Interviewer: The target is a BIG2 domain-containing protein from Acidobacteriota, with this sequence: MNRKGLRFLGAFATLLYMLALAGCGHDQQLTSITVEPNTEDFGFPDPSLQVQLRALGHYIHPPVTKDITDQVTWATNTAAVATVSATGLLAPGGAACGDAQITATVRTNHSTADRPSTGAIITGSMTATVECP

The starting antibody Fv is: VH: QVQLVQSGAEVKKPGSSVKVSCKASGGTFSKAAYSWVRQAPGQGLEYLGWIVVAYGNTKYNEKFKGRVTITADKSTSTAYMELSSLRSEDTAVYYCARIEYVKGLRSYYGEYWGQGTMVTVSS VL: DVVMTQSPLSLPVTLGQPASISCRSSQSLVTGEGNTMLYWFQQRPGQSPRRLIYKASNRDSGVPDRFSGSGSGTDFTLKISRVEAEDVGVYYCMQKRHSPATFGQGTKLEIK

Backbone model:
């Protein structure tokens, strides 16, 4: 009876339209990023060593994982130890040993191609190591 | 098999410099790191610094930073340690050690030591 | 610099008996990846140092299984299950976690 009352008042059609828009407006949402491999130990590397990283975006509504390697911003906190290209190509930095944290970031306010969370910064990371003597 | 042969014993006057060589045979010289460690008579071990041969980068114990220089010569497969402004307390046996990645053993580094070089600083 | 403190400094042992050497660091030796950068060396009389144990607990190639390393964080132990005559010498712990690498004072193992 209450459902028929909503149809009769036209509020039911407006509610169904709003629910349909909410359903469409809840397209997949990026919730986390996993970087593969999660660690890389270069040892005392040949300077020509390179490792292609992958960034895997984990989404909800429904749960799905997508390769977003070309959609993230790659950064290193220690370029002397390890560098990363804009496409996720990891290499030894050639100037220091130790650890570097490599990050893959999506900023929701920067018009990323995927449907990012409002106002959120989503980051995944990996550790690159050049062994110290 | 890797062998490290160091230069012979030296007697030096205070204020002078010494350069100790460490010639490597076996393995690939450019894929190793070389460390230098000293031991004063009857005393323990003291770390001087290292070089990564492929990159030429070095790290020194800051106690010695102004006086120690570590180099490598790829053409002769020889690592060097030079200590300047010598003092009597620099009298020690100086060791080179080679550290190299062992293929197929994740995070394992082989370690080889030279025979040591006695440096005596006296007037 | 990270201070490495060994105990005891002199260790007389009867042949065939166990020996235990303690090493403590003034700072944690664990990396962000969970590696423990603690190493044990043996120096026999008149010889160069030889690495026995790498990364706290791993025996180096050719090291007898009577040698074992243990510990975590700042407190480490080298054990010899049955001391043999060839084990005479000075044992050093060393850390590589913090620059510069630093050694303990050494423990002189003797047969009594």
């Amino acid at each position: 009876m209450n459902r028929k009352g909503l149809r009769f008042l036209g509020a039911f059609a407006t509610l169904l339209y709003m629910l349909a828009l909410a359903g469409c407006g809840h397209d997949q949402q990026l919730t986390s990023i996993t970087v593969e491999p999660n660690t890389e130990d270069f040892g005392f590397p040949d300077p020509s060593l390179q490792v292609q990283l992958r960034a895997l975006g984990h989404y909800i509504h429904p749960p799905v994982t997508k390769d977003i390697t070309d959609q993230v911003t790659w950064a290193t906190n220690t370029a002397a130890v390890a560098t990363v290209s804009a496409t996720g190509l990891l290499a030894p930095g050639g100037a220091a040993c130790g650890d570097a944290q490599i990050t893959a970031t999506v900023r929701t306010n920067h018009s990323t191609a995927d449907r990012p969370s409002t106002g959120a910064i989503i980051t995944g990371s990996m550790t690159a190591t050049v062994e110290c003597p | 098999q890797v062998q490290l042969v160091q230069s012979g014993a030296e007697v030096k006057k205070p204020g002078s410099s010494v350069k100790v060589s460490c010639k490597a045979s076996g393995g690939t010289f450019s894929k190793a790191a070389y460390s230098w460690v000293r031991q004063a008579p009857g005393q323990g071990l003291e770390y001087l610094g290292w070089i990564v041969v492929a990159y030429g980068n070095t790290k020194y114990n800051e106690k010695f930073k102004g006086r120690v220089t570590i180099t490598a010569d790829k053409s002769t497969s020889t690592a060097y340690m030079e200590l300047s402004s010598l003092r009597s307390e620099d009298t020690a046996v100086y060791y080179c050690a080679r550290i190299e990645y062992v293929k197929g053993l994740r995070s394992y580094y082989g370690e080889y030591w030279g025979q040591g070089t006695m440096v005596t600083v006296s007037s | 610099d990270v201070v490495m403190t060994q105990s005891p400094l002199s260790l007389p042992v009867t042949l065939g008996q166990p020996a235990s050497i303690s090493c403590r660091s003034s700072q944690s030796l664990v990396t962000g990846e969970g590696n423990t950068m603690l190493y044990w060396f043996q120096q026999r009389p008149g010889q160069s140092p030889r690495r026995l144990i790498y990364k706290a607990s791993n025996r180096d190639s050719g090291v007898p299984d009577r040698f074992s390393g243990s510990g975590s964080g700042t407190d480490f132990t080298l054990k010899i299950s049955r001391v043999e005559a060839e084990d005479v010498g000075v044992y050093y712990c060393m850390q590589k976690r913090h620059s510069p690498a630093t050694f303990g004072q050494g423990t002189k193992l003797e047969i009594k």

Designer: All structures and binding outcomes here are computational predictions, and none has been measured.

Interviewer: Numbering each chain sequentially, what does heavy W50I do?

Designer: Heavy W50, in CDR-H2, lies against target C97 and P133. With isoleucine, predicted binding is reduced. The complex cannot be placed reliably, so I can only infer that the smaller side chain fails to replace the broad ring.

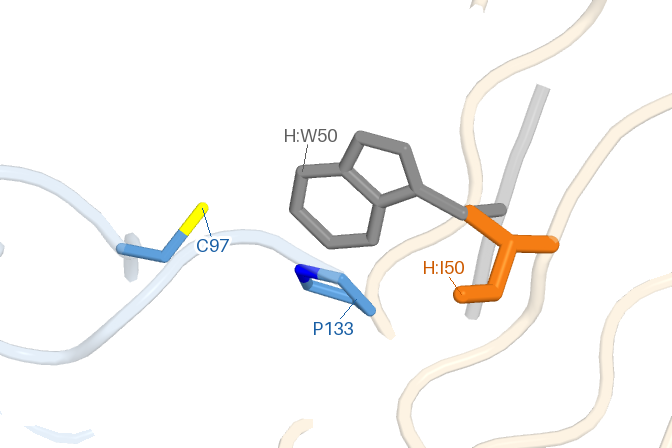
Heavy W50I near target C97 and P133, with the old side chain gray, the new one orange and target residues blue. In every panel, a dashed line is a polar contact in that particular model; only those that persist from model to model count as bonds in the text.

Interviewer: What about heavy Y101W with heavy Y109N?

Designer: In CDR-H3, heavy Y101 grazes target F44, while heavy Y109 covers target G43 and F44. Predicted binding is essentially unchanged, so the starting design stays. The tryptophan meets target F44 and D46, but the asparagine holds no lasting contact. Gain and loss may cancel.

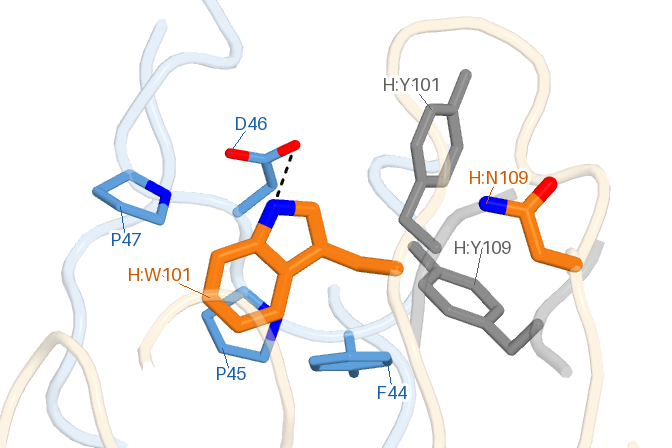
Heavy Y101W and Y109N near target F44 to P47, with the old binder overlaid on the new pose.

Interviewer: And heavy A33S, E100D and Y109F with light M37G?

Designer: All three heavy residues reach target F44, E100 only faintly. Heavy A33 also meets target P133, heavy Y109 meets target G43, and light M37 brushes target E131. This candidate has reduced predicted binding and no dependable structure, so no single substitution can be blamed.

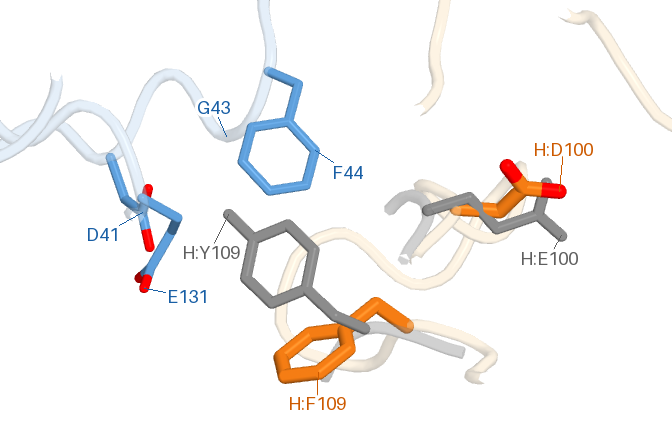
Heavy Y109F and E100D overlaid on the earlier pose, near target D41, G43, F44 and E131.

Interviewer: How does light K96F fare?

Designer: This CDR-L3 lysine rests against target P133. Predicted binding is reduced, and the placement becomes uncertain. A rigid ring may fit poorly where a flexible, charged side chain meets the end of the target chain.

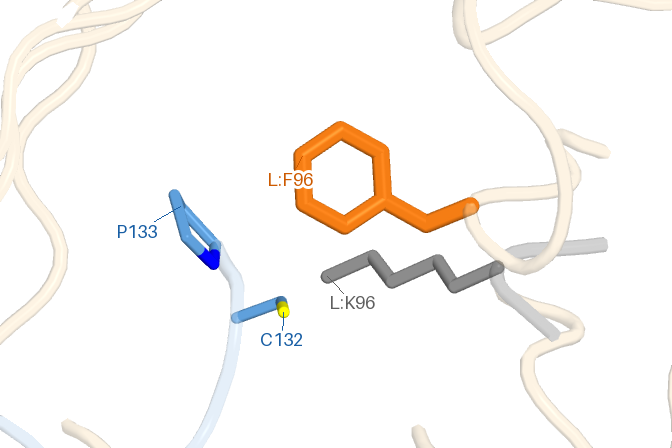
Light K96F beside target C132 and P133.

Interviewer: What happens with heavy Y101N?

Designer: The tyrosine only skims target F44. Predicted binding is greatly improved, making this the best design so far. The asparagine settles against F44, and light T31 gains target T129. Heavy N57 shifts its hydrogen bond from the backbone of target A95 to G94, while heavy V52 loses target F44 and heavy Y55 loses target G94. A small polar residue may let the interface seat itself in a way that tyrosine and tryptophan do not.

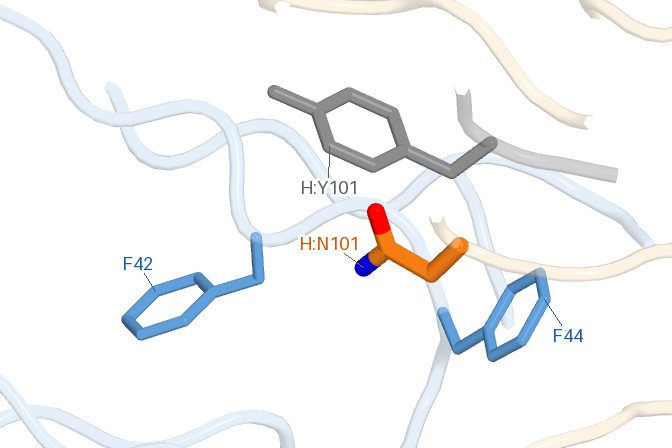
Heavy Y101N beside target F42 and F44.

Interviewer: On that design, what do heavy Y109Q and light K55Y do?

Designer: Heavy Y109 covers target G43 and F44, and light K55, in CDR-L2, forms a salt bridge with target E131. Together they reduce predicted binding. The glutamine keeps only F44, and the new tyrosine touches and hydrogen-bonds to E131. Losing the charge pair, the aromatic cover or both could be responsible.

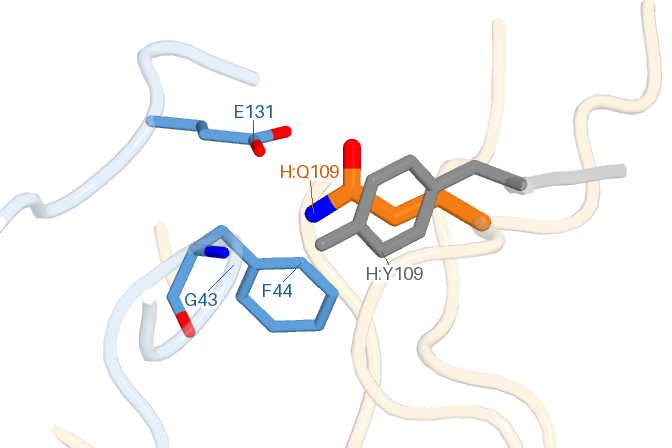
Heavy Y109Q near target G43, F44 and E131.

Interviewer: What about heavy K31E?

Designer: This CDR-H1 lysine has only marginal contact with target F44. Predicted binding is sharply reduced, with no trustworthy model of the complex. So faint a contact does not explain the loss.

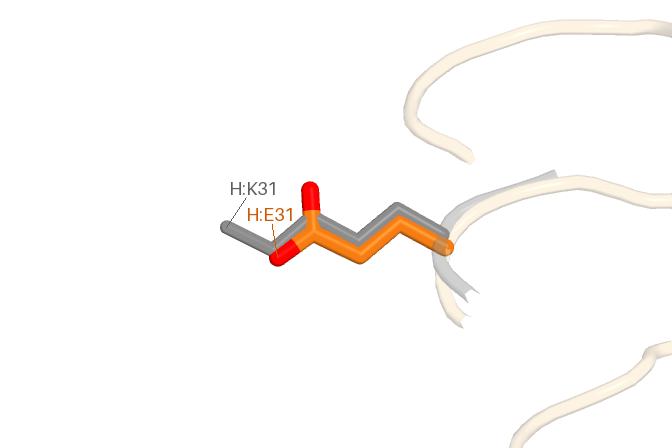
Heavy K31E overlaid on the earlier pose, with no target residue close enough to draw.

Interviewer: And heavy K59T, S107T and Y109F with light R97E?

Designer: Heavy K59 grazes target A95, heavy S107 grazes target D41 and E131, and heavy Y109 covers target G43 and F44. Light R97 makes a salt bridge with target D99. Predicted binding is reduced. Heavy T107 meets G43 and hydrogen-bonds to E131, but the other three new residues hold no stable contact. Reversing the charge facing D99 is one plausible cost, though it is not isolated.

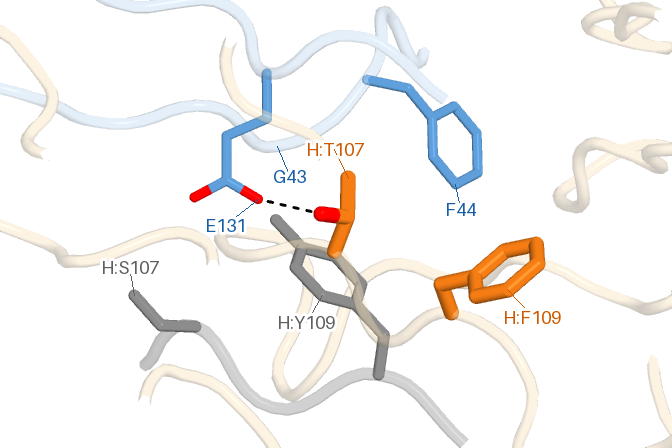
Heavy Y109F and S107T near target G43, F44 and E131, with the old binder overlaid on the new pose.

Interviewer: How does light E33S fare?

Designer: This CDR-L1 glutamate lies against target T39 and D41, putting two negative charges close together. Predicted binding is improved, and the substitution joins heavy Y101N in the best design so far. The serine hydrogen-bonds to the backbone of target E40, and to target T129 through both its side chain and backbone. It probably trades repulsion for well-matched polar contacts.

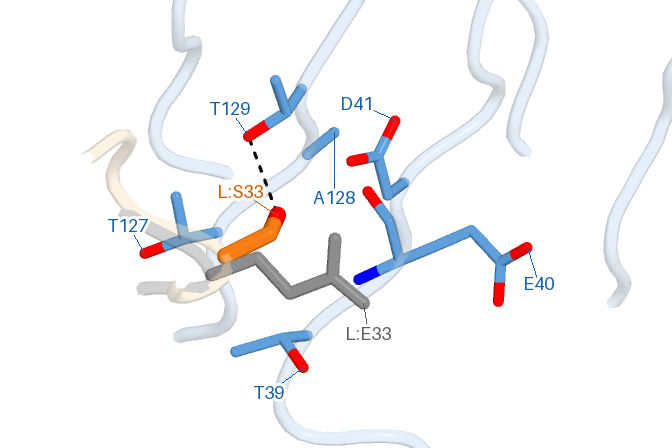
Light E33S near target T39 to D41 and T127 to T129.

Interviewer: What does light M37Y do?

Designer: The methionine, also in CDR-L1, leans on target E131. Predicted binding stays about the same, so methionine remains. The tyrosine hydrogen-bonds to target D41 and touches target T129 and E131, but the added contacts bring no clear benefit.

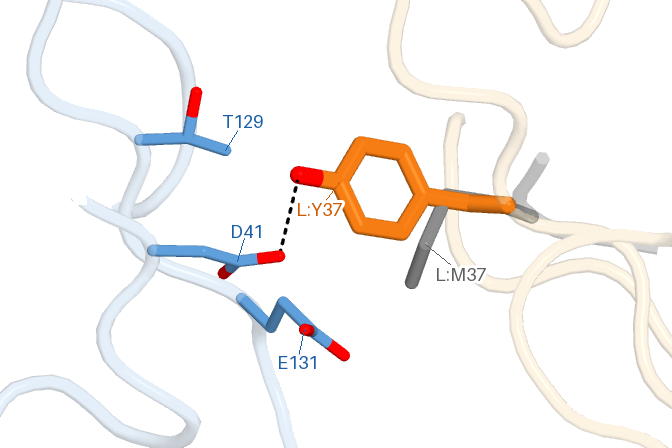
Light M37Y beside target D41, T129 and E131.

Interviewer: And light G32K?

Designer: The glycine's backbone hydrogen-bonds to target D99. Lysine reduces predicted binding. It keeps that bond and lies against D99, but neighbouring light S33 loses its backbone bond to target T129. Adding a side chain may disturb the loop, even when its charge looks suitable.

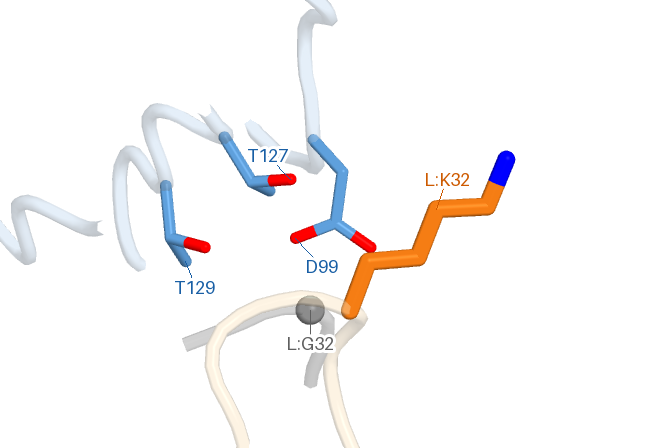
Light G32K near target D99, T127 and T129.

Interviewer: What about heavy N57D and N101P with light G32S and K55F?

Designer: Heavy N57 bonds to the backbone of target G94, and heavy N101 rests on target F44. Light G32 bonds to target D99, and light K55 pairs with target E131. Predicted binding is greatly reduced. The proline touches target F44 and P45, but both hydrogen bonds and the salt bridge disappear. Their combined loss is a likely cause.

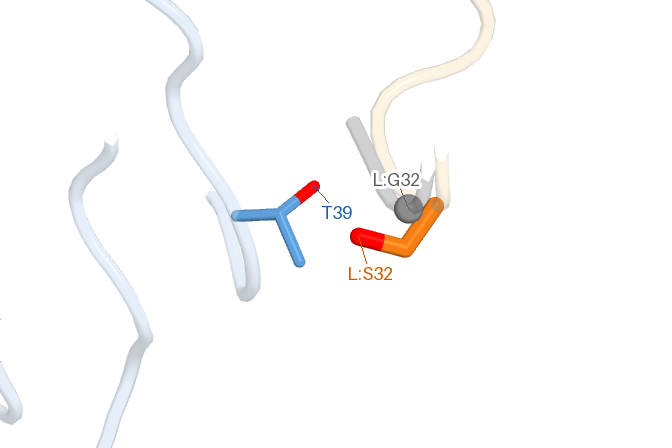
Light G32S near target T39, with the old binder overlaid on the new pose.

Interviewer: What happens with heavy Y55S?

Designer: This CDR-H2 tyrosine spreads over target P45, D46, P47 and G94. There is no clear change in predicted binding, and tyrosine stays. The serine just reaches P47, while light S33 gains target T39 and light K55 gains a salt bridge with target D41. Those may compensate, or the ring may matter less than its contacts suggest.

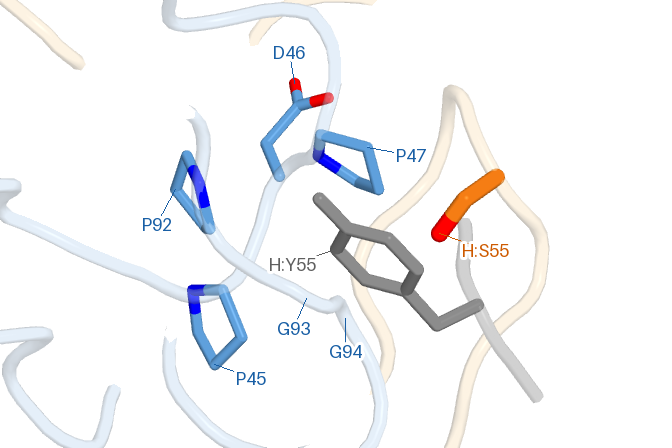
Heavy Y55S near target P45 to P47 and P92 to G94.

Interviewer: And light T31R?

Designer: The threonine sits against target T129. Predicted binding is reduced. Arginine keeps T129 and reaches target G98 and D99, forming a salt bridge with the latter. Despite some gains elsewhere, light S33 loses its backbone bond to T129, heavy A33 loses target F44, and heavy Y109 loses target G43. The long side chain may shift the fit of both chains.

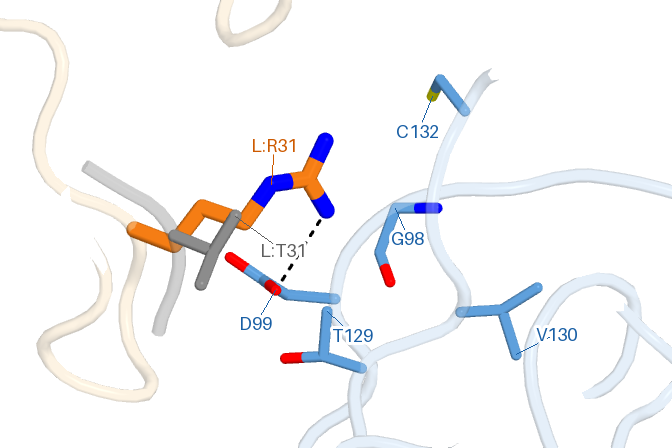
Light T31R near target G98, D99 and T129.

Interviewer: How does heavy K31E fare together with light S99E?

Designer: Heavy K31 grazes target F44, and light S99, in CDR-L3, has no consistent partner. Predicted binding is improved, so both substitutions enter the best design so far. Heavy E31 still only grazes F44, whereas light E99 hydrogen-bonds to the backbone of target C97 and lies against target C97 and C132. That foothold may explain the gain, since heavy K31E alone is harmful in the earlier candidate. But that candidate also lacks light E33S, so the credit is uncertain.

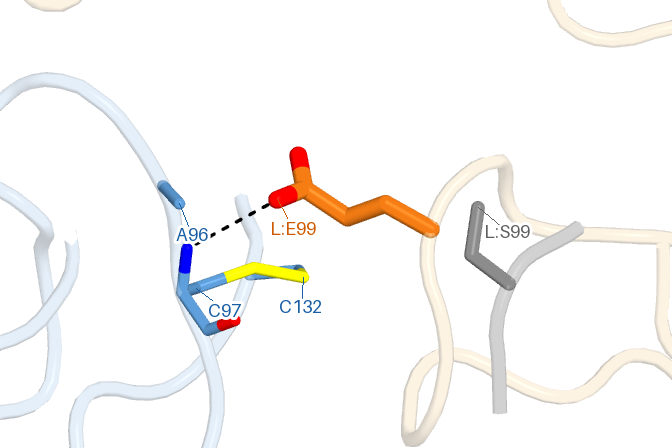
Light S99E beside target A96, C97 and C132.

Interviewer: What about heavy G56D, N57T and G110P with light T31N?

Designer: Neither glycine keeps contact with the target. Heavy N57 now bonds to the backbones of target P45 and G94, and light T31 touches target T129. This candidate improves predicted binding, and all four substitutions carry forward. Heavy T57 keeps the G94 bond and meets target A95, while light N31 keeps T129 and adds a hydrogen bond to target D41. Heavy D56 and P110 make no regular contact, though proline could stiffen CDR-H3. The new bond may help, but the contributions cannot be separated.

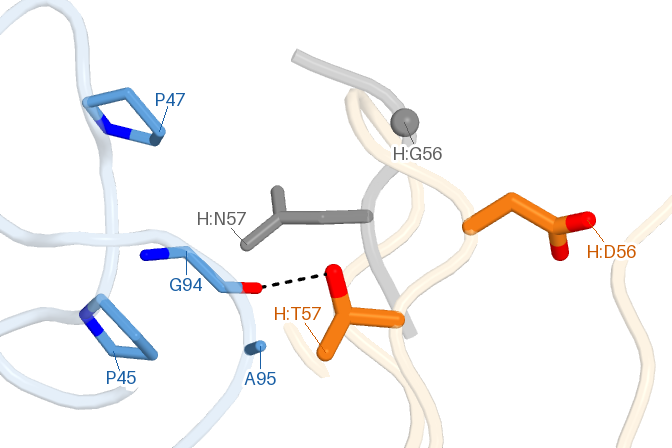
Heavy N57T and G56D near target P45, P47, G94 and A95.

Interviewer: And heavy T57F and Y109F with light G32T and S33V?

Designer: Each old residue makes a hydrogen bond: heavy T57 and Y109 to the backbones of target G94 and F42, and light G32 and S33 to target D99 and T129, respectively. Predicted binding is reduced. Light T32 bonds to D99 and T129, but the phenylalanines and valine touch the target without hydrogen bonds. Nonpolar contact seems a poor replacement for those hydroxyl groups, although the glycine change could also contribute.

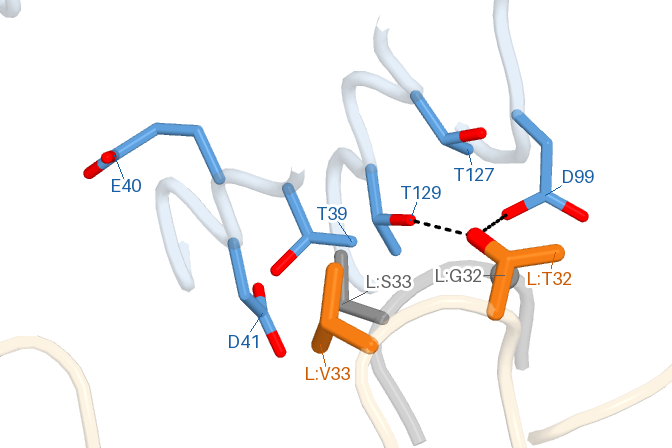
Light S33V and G32T near target T39 to D41, D99, T127 and T129.

Interviewer: Which design is best overall?

Designer: The one with heavy K31E, G56D, N57T, Y101N and G110P, and light T31N, E33S and S99E. Its predicted binding is greatly improved over the start, and its interface is modelled with confidence. Its sequence is: VH: QVQLVQSGAEVKKPGSSVKVSCKASGGTFSEAAYSWVRQAPGQGLEYLGWIVVAYDTTKYNEKFKGRVTITADKSTSTAYMELSSLRSEDTAVYYCARIENVKGLRSYYPEYWGQGTMVTVSS VL: DVVMTQSPLSLPVTLGQPASISCRSSQSLVNGSGNTMLYWFQQRPGQSPRRLIYKASNRDSGVPDRFSGSGSGTDFTLKISRVEAEDVGVYYCMQKRHEPATFGQGTKLEIK

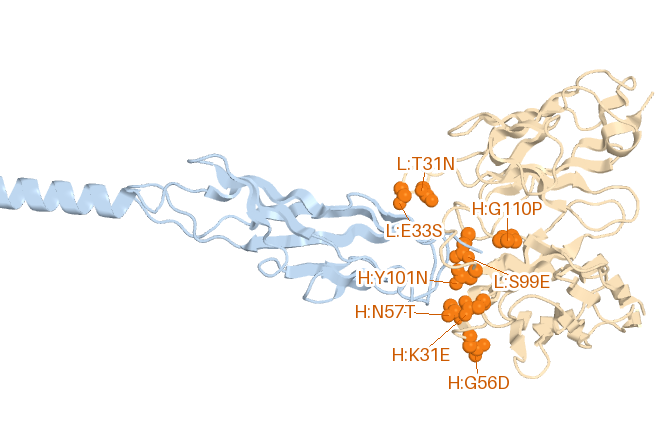
The whole final complex, with the target pale blue, the binder pale orange and side chains that differ from the start as orange spheres.

Interviewer: What does this target want from a binder?

Designer: The predictions favor close packing around target F44 and P133. Heavy A33, V52, N101 and Y109 surround F44, with small, polar asparagine preferred to an aromatic ring at heavy 101. At P133, they favor keeping the broad heavy W50 and flexible light K96.

Around these, they favor hydrogen bonds: compact light N31 and S33 at target D41 and T129, the light G32 backbone at target D99, and heavy T57 and light E99 at the backbones of target G94 and C97. Positive side chains meet the target's acids, with light K55 at E131, light R97 at D99, heavy K103 at D46 and heavy R106 at E40.

They disfavor an acid at light 33, long basic side chains at light 31 or 32, and combinations that strip away hydrogen bonds or salt bridges. Heavy 55 tolerates serine and light 37 tolerates tyrosine, so more contact alone does not mean better predicted binding.